# A nanobody against a TfoX domain, mutation by mutation

A tryptophan on a loop is the only aromatic residue in a mostly helical site on the target, a TfoX N-terminal domain-containing protein from Methanobacterium. The binder is a nanobody, and both chains are numbered sequentially, without an antibody numbering scheme. However believable they seem, all structures and binding effects here are computed, not measured.

Target sequence: MKYYDEIISGKLRLQLEKEIMDWPDVSTKKMFGCPCYMVDEKIFVFLVTNGIVITQLKPDELKGLQKLTNTLYFQAGKRTVKKWTKITVTSEAELMQLLPYIKMSYNSLMGD

Starting nanobody: EVQLVESGGGLVQAGGSLRLSCVASGITISTDTMAWYRQPPGNERDWVATISSGSTYYADSVKGRFTVSRDNAKNTLYLQMNSLEPEDTATYYCWDNKYSIWGQGTLVTVSS

Computed backbone of the complex, before any changes:
Amino acid sequence: MKYYDEIISGKLRLQLEKEIMDWPDVSTKKMFGCPCYMVDEKIFVFLVTNGIVITQLKPDELKGLQKLTNTLYFQAGKRTVKKWTKITVTSEAELMQLLPYIKMSYNSLMGD
Amino acid sequence: EVQLVESGGGLVQAGGSLRLSCVASGITISTDTMAWYRQPPGNERDWVATISSGSTYYADSVKGRFTVSRDNAKNTLYLQMNSLEPEDTATYYCWDNKYSIWGQGTLVTVSS
Repeated sequence: MKYYDEIISGKLRLQLEKEIMDWPDVSTKKMFGCPCYMVDEKIFVFLVTNGIVITQLKPDELKGLQKLTNTLYFQAGKRTVKKWTKITVTSEAELMQLLPYIKMSYNSLMGD
Repeated sequence: EVQLVESGGGLVQAGGSLRLSCVASGITISTDTMAWYRQPPGNERDWVATISSGSTYYADSVKGRFTVSRDNAKNTLYLQMNSLEPEDTATYYCWDNKYSIWGQGTLVTVSS
């Protein structure tokens, strides 16, 4: 199954990159066709069709996100990846509301 | 020292207006993605509005009533709130994406 379709989600990708690619030490890589955004080879957010997956949230940060919007666990085939939080995002406005949580995930990798 | 300071909150009758200010010090906010969030009593923070470059984005519940703007000469983010409703009662926070910082909040109480 294809996890990411650029035709459907390319505008979302462009908007995300405008907001995050200027953050220090961010790199990008395609993994299983998904644009992934990383610090030191560790993913903090990646795109799927009509959504994002945030990977480095602390438990209290995740609870805050869950009150803001519906969240799902990421599914890798039949396996549920409970640490990876999938959020449906179909508009730029929906992406903008999530920016603090994407930044929290990134900050977890920066080692304050 | 990098700091965001909100002001302009207070008690207002339903149907009234307020303008919130968020003054930044120690940073220049002219190109930063910035947002307003609010925390109703006993609840988690909700997204209100974001300004990013020349674009503005709004939660559905405030669209058409609230306007986010910024005055670069005063290094200040604004939230103009019109047609206020009791449901708008909350502590309002500003957030700067680049520095991942929040202000201390300013309380808005809307009475019927």

Each round mutates the incumbent, the best design so far, and is judged against it. Mutations and the binding loops, CDR1 to CDR3, belong to the nanobody.

## Round 1: T33M, Y57N, N97D, S100T

Q: What follows from these mutations across all three CDRs?

A: Predicted binding is reduced. The original residues touch target E19 (from T33), E92, A93 and M96 (from Y57), W23 and K103 (from N97), and K103 and N107 (from S100). The variant has no reliable pose, so the cause is unclear.

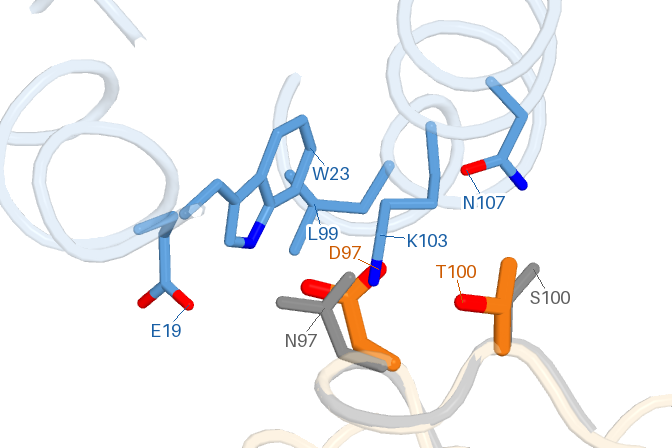
N97D and S100T overlaid on the earlier pose near target W23, K103 and N107, with old side chains gray, new ones orange and target residues blue. The close-ups each come from a single predicted structure, whose polar contacts are dashed; only those that persist from model to model count as bonds in the text.

## Round 2: S100R

Q: How does arginine fare at this CDR3 position?

A: Computed binding goes down sharply. Serine rests against target K103 and hydrogen-bonds to N107, whereas the arginine variant cannot be placed confidently. A long, positive side chain may clash with that lysine or repel it.

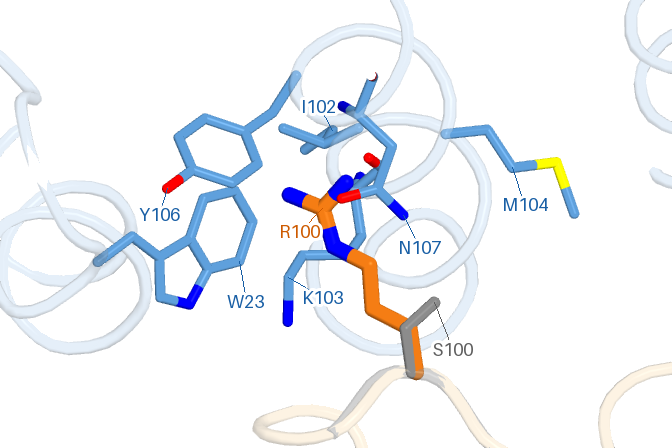
S100R overlaid on the earlier pose near target K103 and N107.

## Round 3: S100D

Q: What about aspartate there?

A: Predicted binding is improved, making this the incumbent. Aspartate keeps serine's contacts with target K103 and N107, and framework W47 gains contact with target M96. A short, negative side chain probably suits the neighboring lysine, although no salt bridge appears.

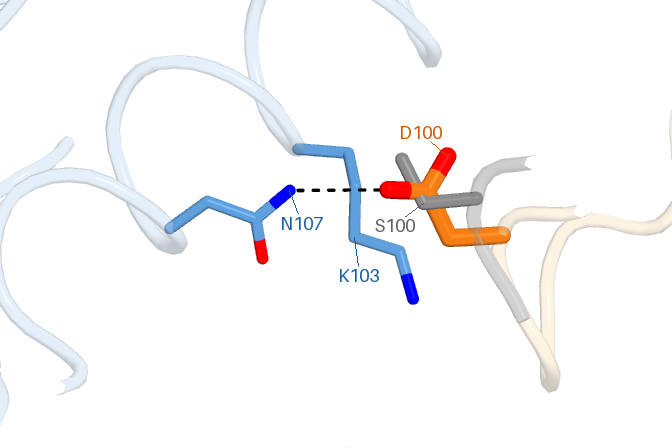
S100D with target K103 and N107.

## Round 4: D100A

Q: What happens with alanine instead?

A: The design is much less likely to bind, by the model. No dependable pose emerges. Alanine has neither a charge to complement target K103 nor a side chain that can hydrogen-bond to N107, which may explain the drop.

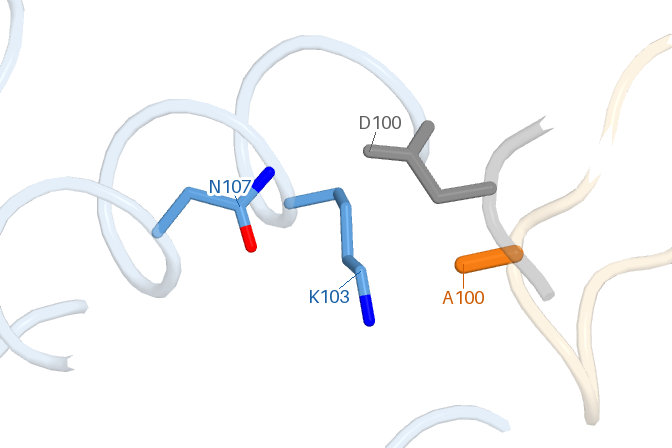
D100A with target K103 and N107.

## Round 5: T33V, S53D, Y57K, D100F

Q: How does this set, spanning the CDRs, compare?

A: It is expected to be a far weaker binder. It replaces the groups that hydrogen-bond to target E19, E92 and N107, and puts an acid where S53 grazes target K18. With the pose uncertain, blame cannot be assigned.

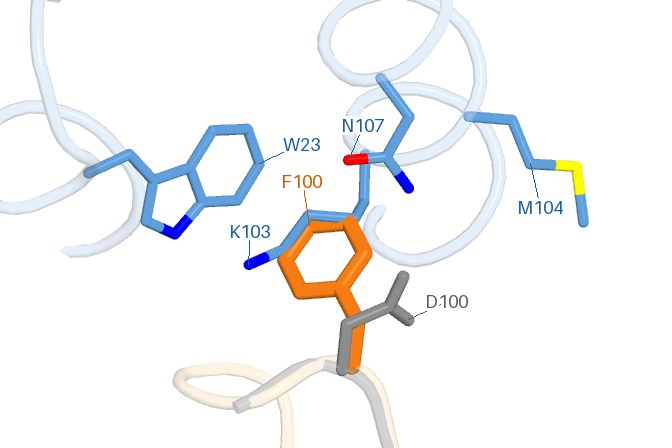
D100F overlaid on the earlier pose near target K103 and N107.

## Round 6: T31G, S55R, Y99R, D100S

Q: What comes of adding arginines and a glycine while restoring serine 100?

A: Predicted binding is greatly reduced. In CDR2, R55 gains a salt bridge to target E92, while positions 31 and 99 stay out of steady contact. S100 still touches target K103 but lacks the hydrogen bond to N107, a plausible but unisolated contributor.

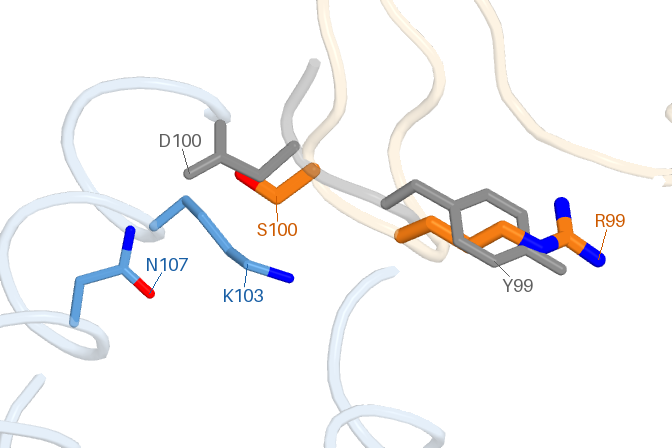
D100S and Y99R with target K103 and N107.

## Round 7: N97I

Q: What does isoleucine do at this CDR3 position?

A: Computed binding goes up, and the mutation is carried forward. Asparagine's hydrogen bond to the target E19 backbone disappears, but isoleucine adds target L99 to the contact with W23 and keeps the backbone hydrogen bond to K103. This greasy patch seems to prefer a nonpolar partner. Binder K98 also gains a salt bridge to target D22, and W95 reaches target K103, while E44 stops packing against target K67.

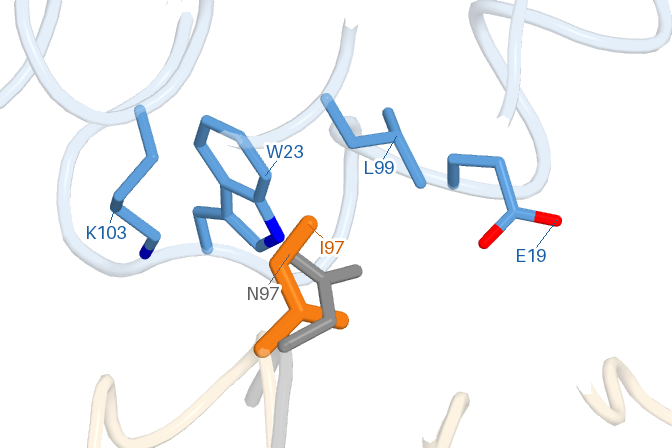
N97I with target E19, W23, L99 and K103.

## Round 8: D32N

Q: Does removing this CDR1 charge matter?

A: Predicted binding is essentially unchanged, and the incumbent stays. Neither residue makes lasting contact with the target.

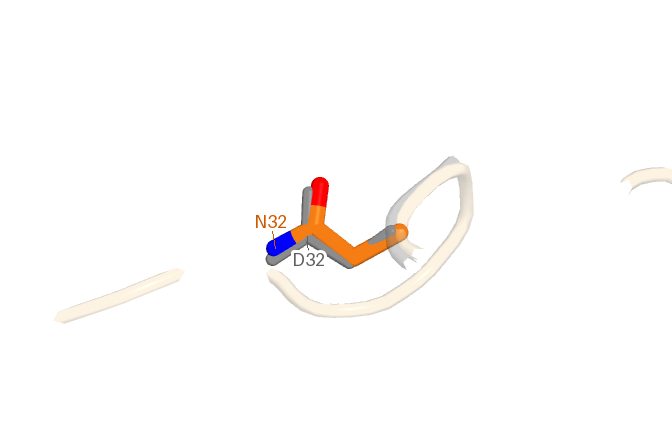
D32N, with no target residue close enough to draw.

## Round 9: S53G, I97N, Y99E, D100A

Q: What results from one CDR2 mutation and three in CDR3?

A: Computed binding goes down steeply. N97 gives up target L99, A100 loses the hydrogen bond to target N107, G53 leaves target K18, and E99 only brushes target K103. Framework contacts shift too. The mutations at 97 and 100 are likely suspects, given rounds 7 and 4.

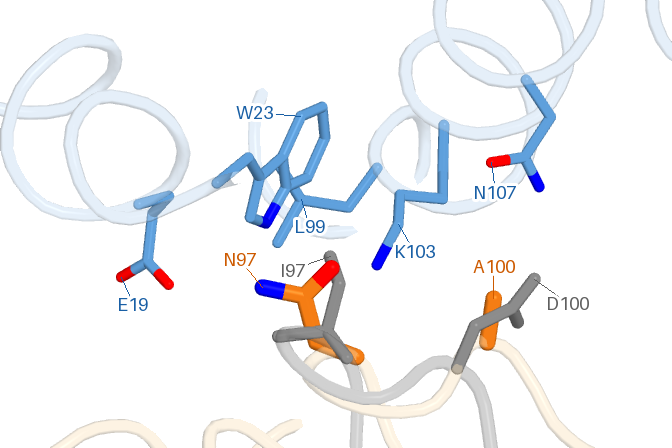
I97N and D100A with target W23, L99, K103 and N107.

## Round 10: S53G, S55K, I97V, Y99N

Q: How do these CDR2 and CDR3 mutations perform together?

A: The design is expected to be a stronger binder, and all four enter the incumbent. K55 forms a salt bridge with target E92, which serine does not reach. V97 preserves isoleucine's contacts, while G53 and N99 make no stable ones. The bridge may help, but no mutation is isolated.

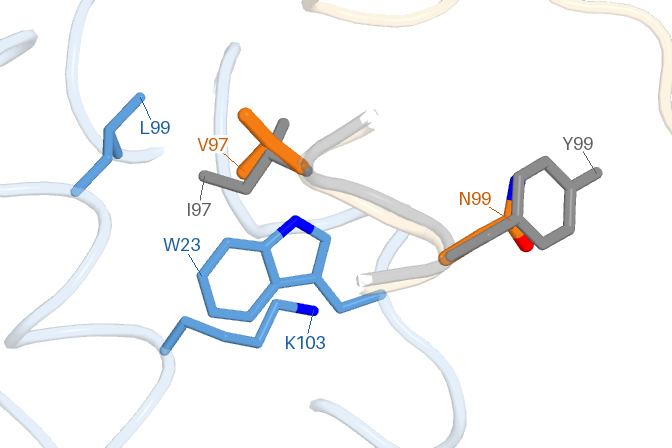
I97V and Y99N with target W23, L99 and K103.

## Round 11: Y57W, W95Y, V97T, D100P

Q: What about exchanging aromatics and adding threonine and proline?

A: The variant is far less likely to bind, by the model, and has no trustworthy pose. Y57 in CDR2 normally covers target E92, A93 and M96, while W95 in CDR3 lies on target L99, P100 and K103. Reshaping both, making position 97 polar and constraining the backbone with proline could each contribute.

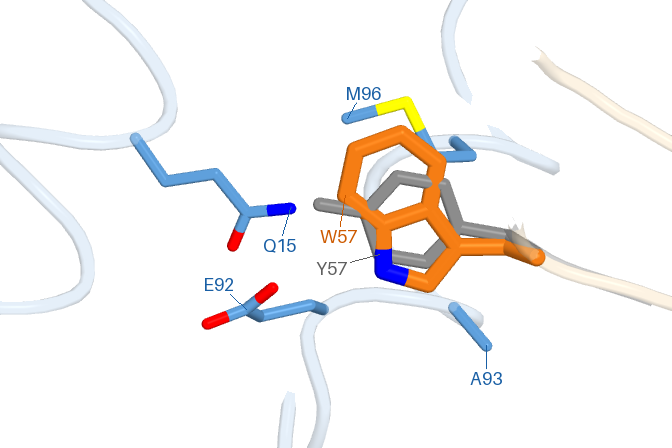
Y57W overlaid on the earlier pose near target E92, A93 and M96.

## Round 12: T50Y, K55P, Y57R, D100Y

Q: What follows from reworking CDR2 along with position 100?

A: Predicted binding is heavily reduced. Tyrosine adds bulk where T50 meets target M96, proline removes the charge paired with target E92, and the ring at 57 and acid at 100 both go. The model finds no convincing pose to distinguish their effects.

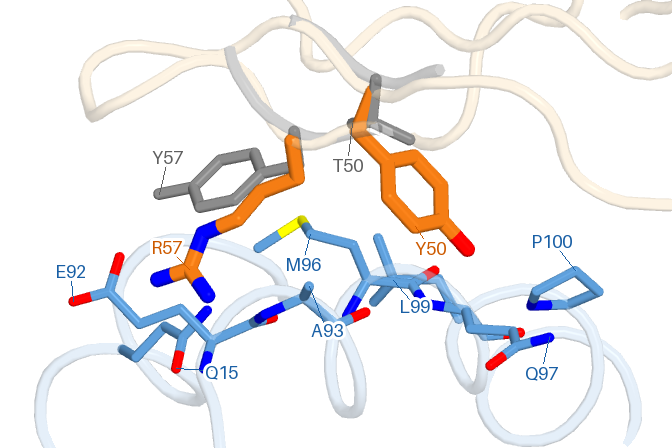
Y57R and T50Y overlaid on the earlier pose near target E92, A93 and M96.

## Round 13: D100Y

Q: What does this tyrosine do alone?

A: Computed binding goes down a long way. The ring touches target K103 and M104 but forfeits the hydrogen bond to N107. Binder V97 also loses its backbone hydrogen bond to target K103, and K98 and W47 lose packing, suggesting that the bulk unseats the nanobody.

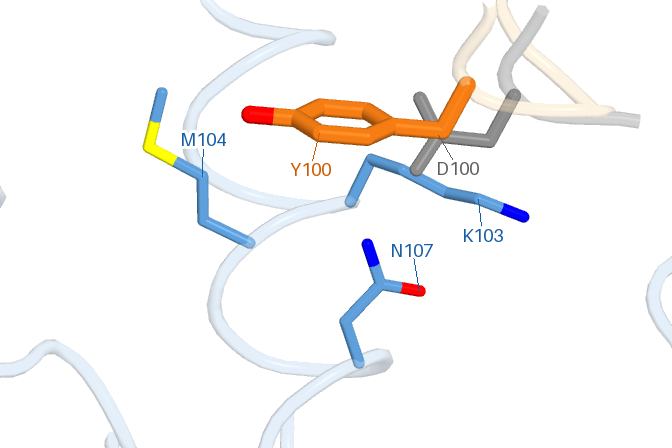
D100Y with target K103, M104 and N107.

## Round 14: T33L, W95I, V97Y, K98M

Q: How do these largely hydrophobic replacements fare?

A: A much weaker binder is expected. T33's hydroxyl, bonded to target E19, is gone, as is K98's charge beside target D22. The side chains facing target L99 also change size. Without a credible pose, the cause remains open.

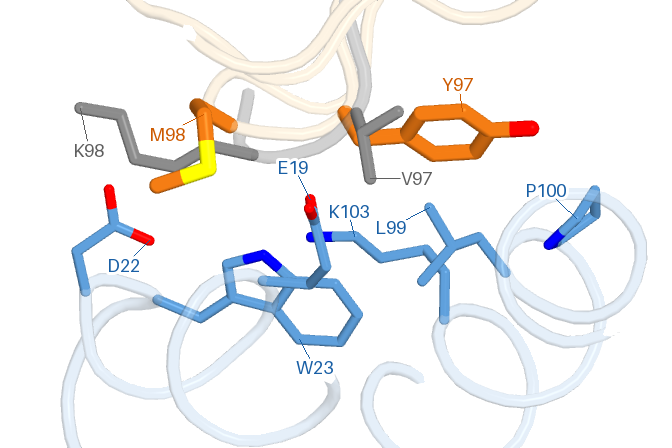
V97Y and K98M overlaid on the earlier pose near target D22, W23 and L99.

## Round 15: D100E

Q: What does lengthening the acid do?

A: Predicted binding is greatly reduced. Glutamate keeps the contacts with target K103 and N107, though binder W95 slips off target L99. The contacts hardly explain so large a drop; perhaps the extra length disturbs the loop's fit.

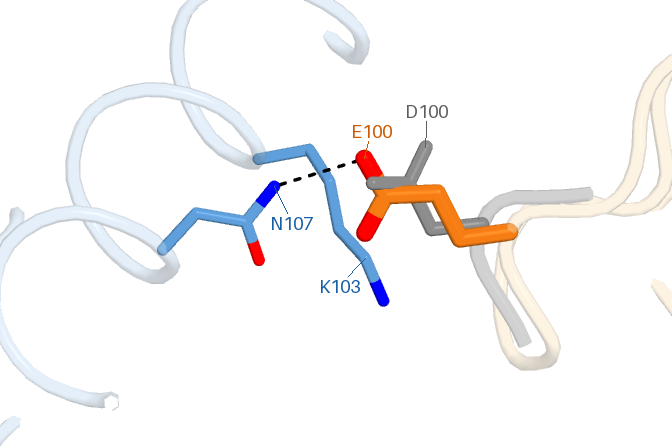
D100E with target K103 and N107.

## Round 16: K55R

Q: How does arginine compare with lysine in CDR2?

A: Computed binding stays about level, so lysine remains. Either positive side chain forms the salt bridge with target E92.

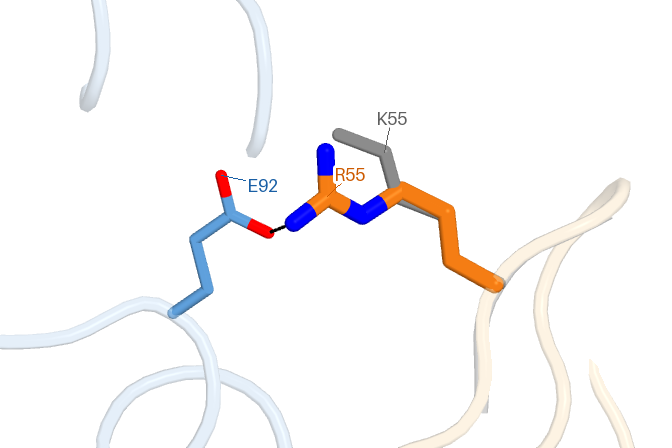
K55R with target E92.

## Round 17: W95I

Q: What does isoleucine alone do in place of this tryptophan?

A: By the model, the design is much less likely to bind. Tryptophan spans target L99, P100 and K103, whereas isoleucine holds no steady contact. Binder V97, K98 and W47 also lose packing, despite gains by framework Y37 and E44. The broad ring probably helps seat the whole interface.

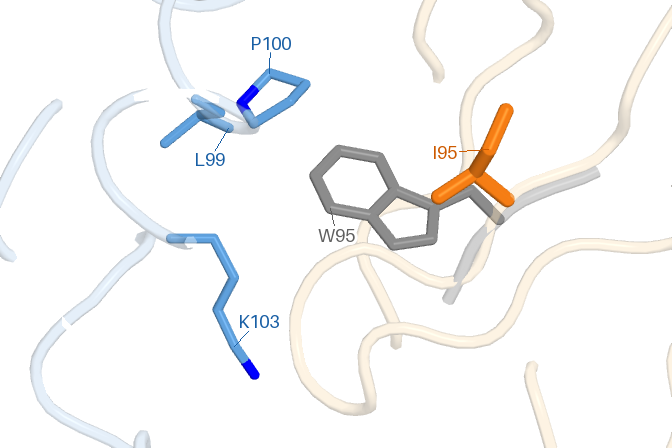
W95I with target L99, P100 and K103.

## Round 18: Y57F

Q: What happens without this tyrosine's hydroxyl?

A: Predicted binding is about unchanged, and tyrosine stays. The hydrogen bond to target E92 goes, as does binder W47's contact with target M96. Phenylalanine still covers target E92, A93 and M96, so the ring appears to matter more than the hydroxyl.

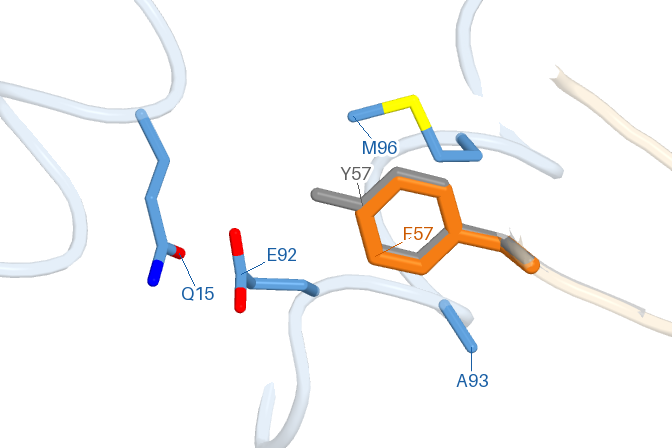
Y57F with target E92, A93 and M96.

## Round 19: V97N, K98R, N99R, D100A

Q: What comes of rewriting this stretch of CDR3?

A: Computed binding goes down sharply, and the pose is unresolved. The variant loses the nonpolar partner of target W23 and L99 and the acid beside target K103. Earlier rounds implicate both losses, but the arginines may contribute too.

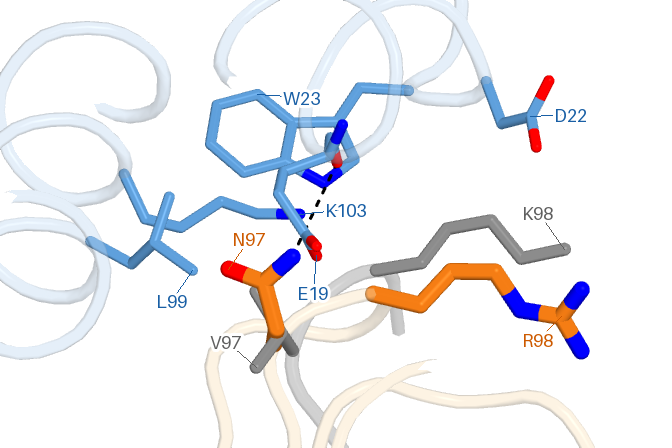
V97N and K98R overlaid on the earlier pose near target D22, W23 and K103.

## What this target wants

The best design comes from round 10 and differs from the start by S53G, S55K, N97V, Y99N and S100D. It is expected to be a far stronger binder, and its interface is modelled with confidence.

Final nanobody: EVQLVESGGGLVQAGGSLRLSCVASGITISTDTMAWYRQPPGNERDWVATISGGKTYYADSVKGRFTVSRDNAKNTLYLQMNSLEPEDTATYYCWDVKNDIWGQGTLVTVSS

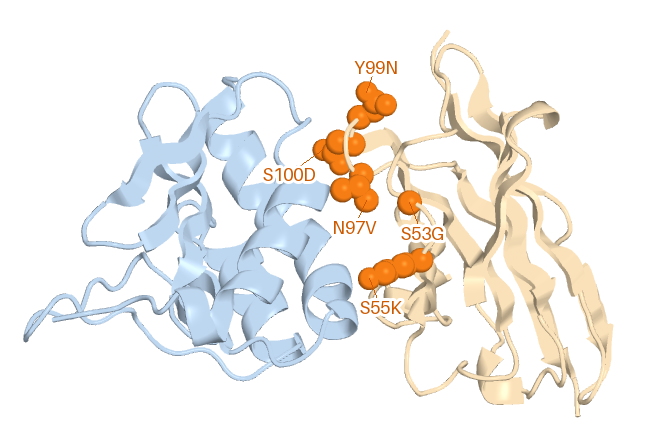
The final complex, with the target pale blue, the binder pale orange and side chains that differ from the start as orange spheres.

The predictions favor a CDR3 with tryptophan at 95 over target L99, P100 and K103, valine or isoleucine at 97 against target W23 and L99, and aspartate at 100 beside target K103 and N107. In CDR2, they support an aromatic ring at 57 and accept lysine or arginine at 55, facing target E92.

Binder T33 and S52 hydrogen-bond to target E19, T50 meets target M96, and K98 meets target D22. Framework Y37, E44 and W47 complete the interface, though none of these positions is tested alone.

The predictions argue against swapping W95 for a smaller aliphatic residue, returning position 97 to asparagine, or placing alanine, arginine, tyrosine or even glutamate at 100, where length seems to matter as well as charge.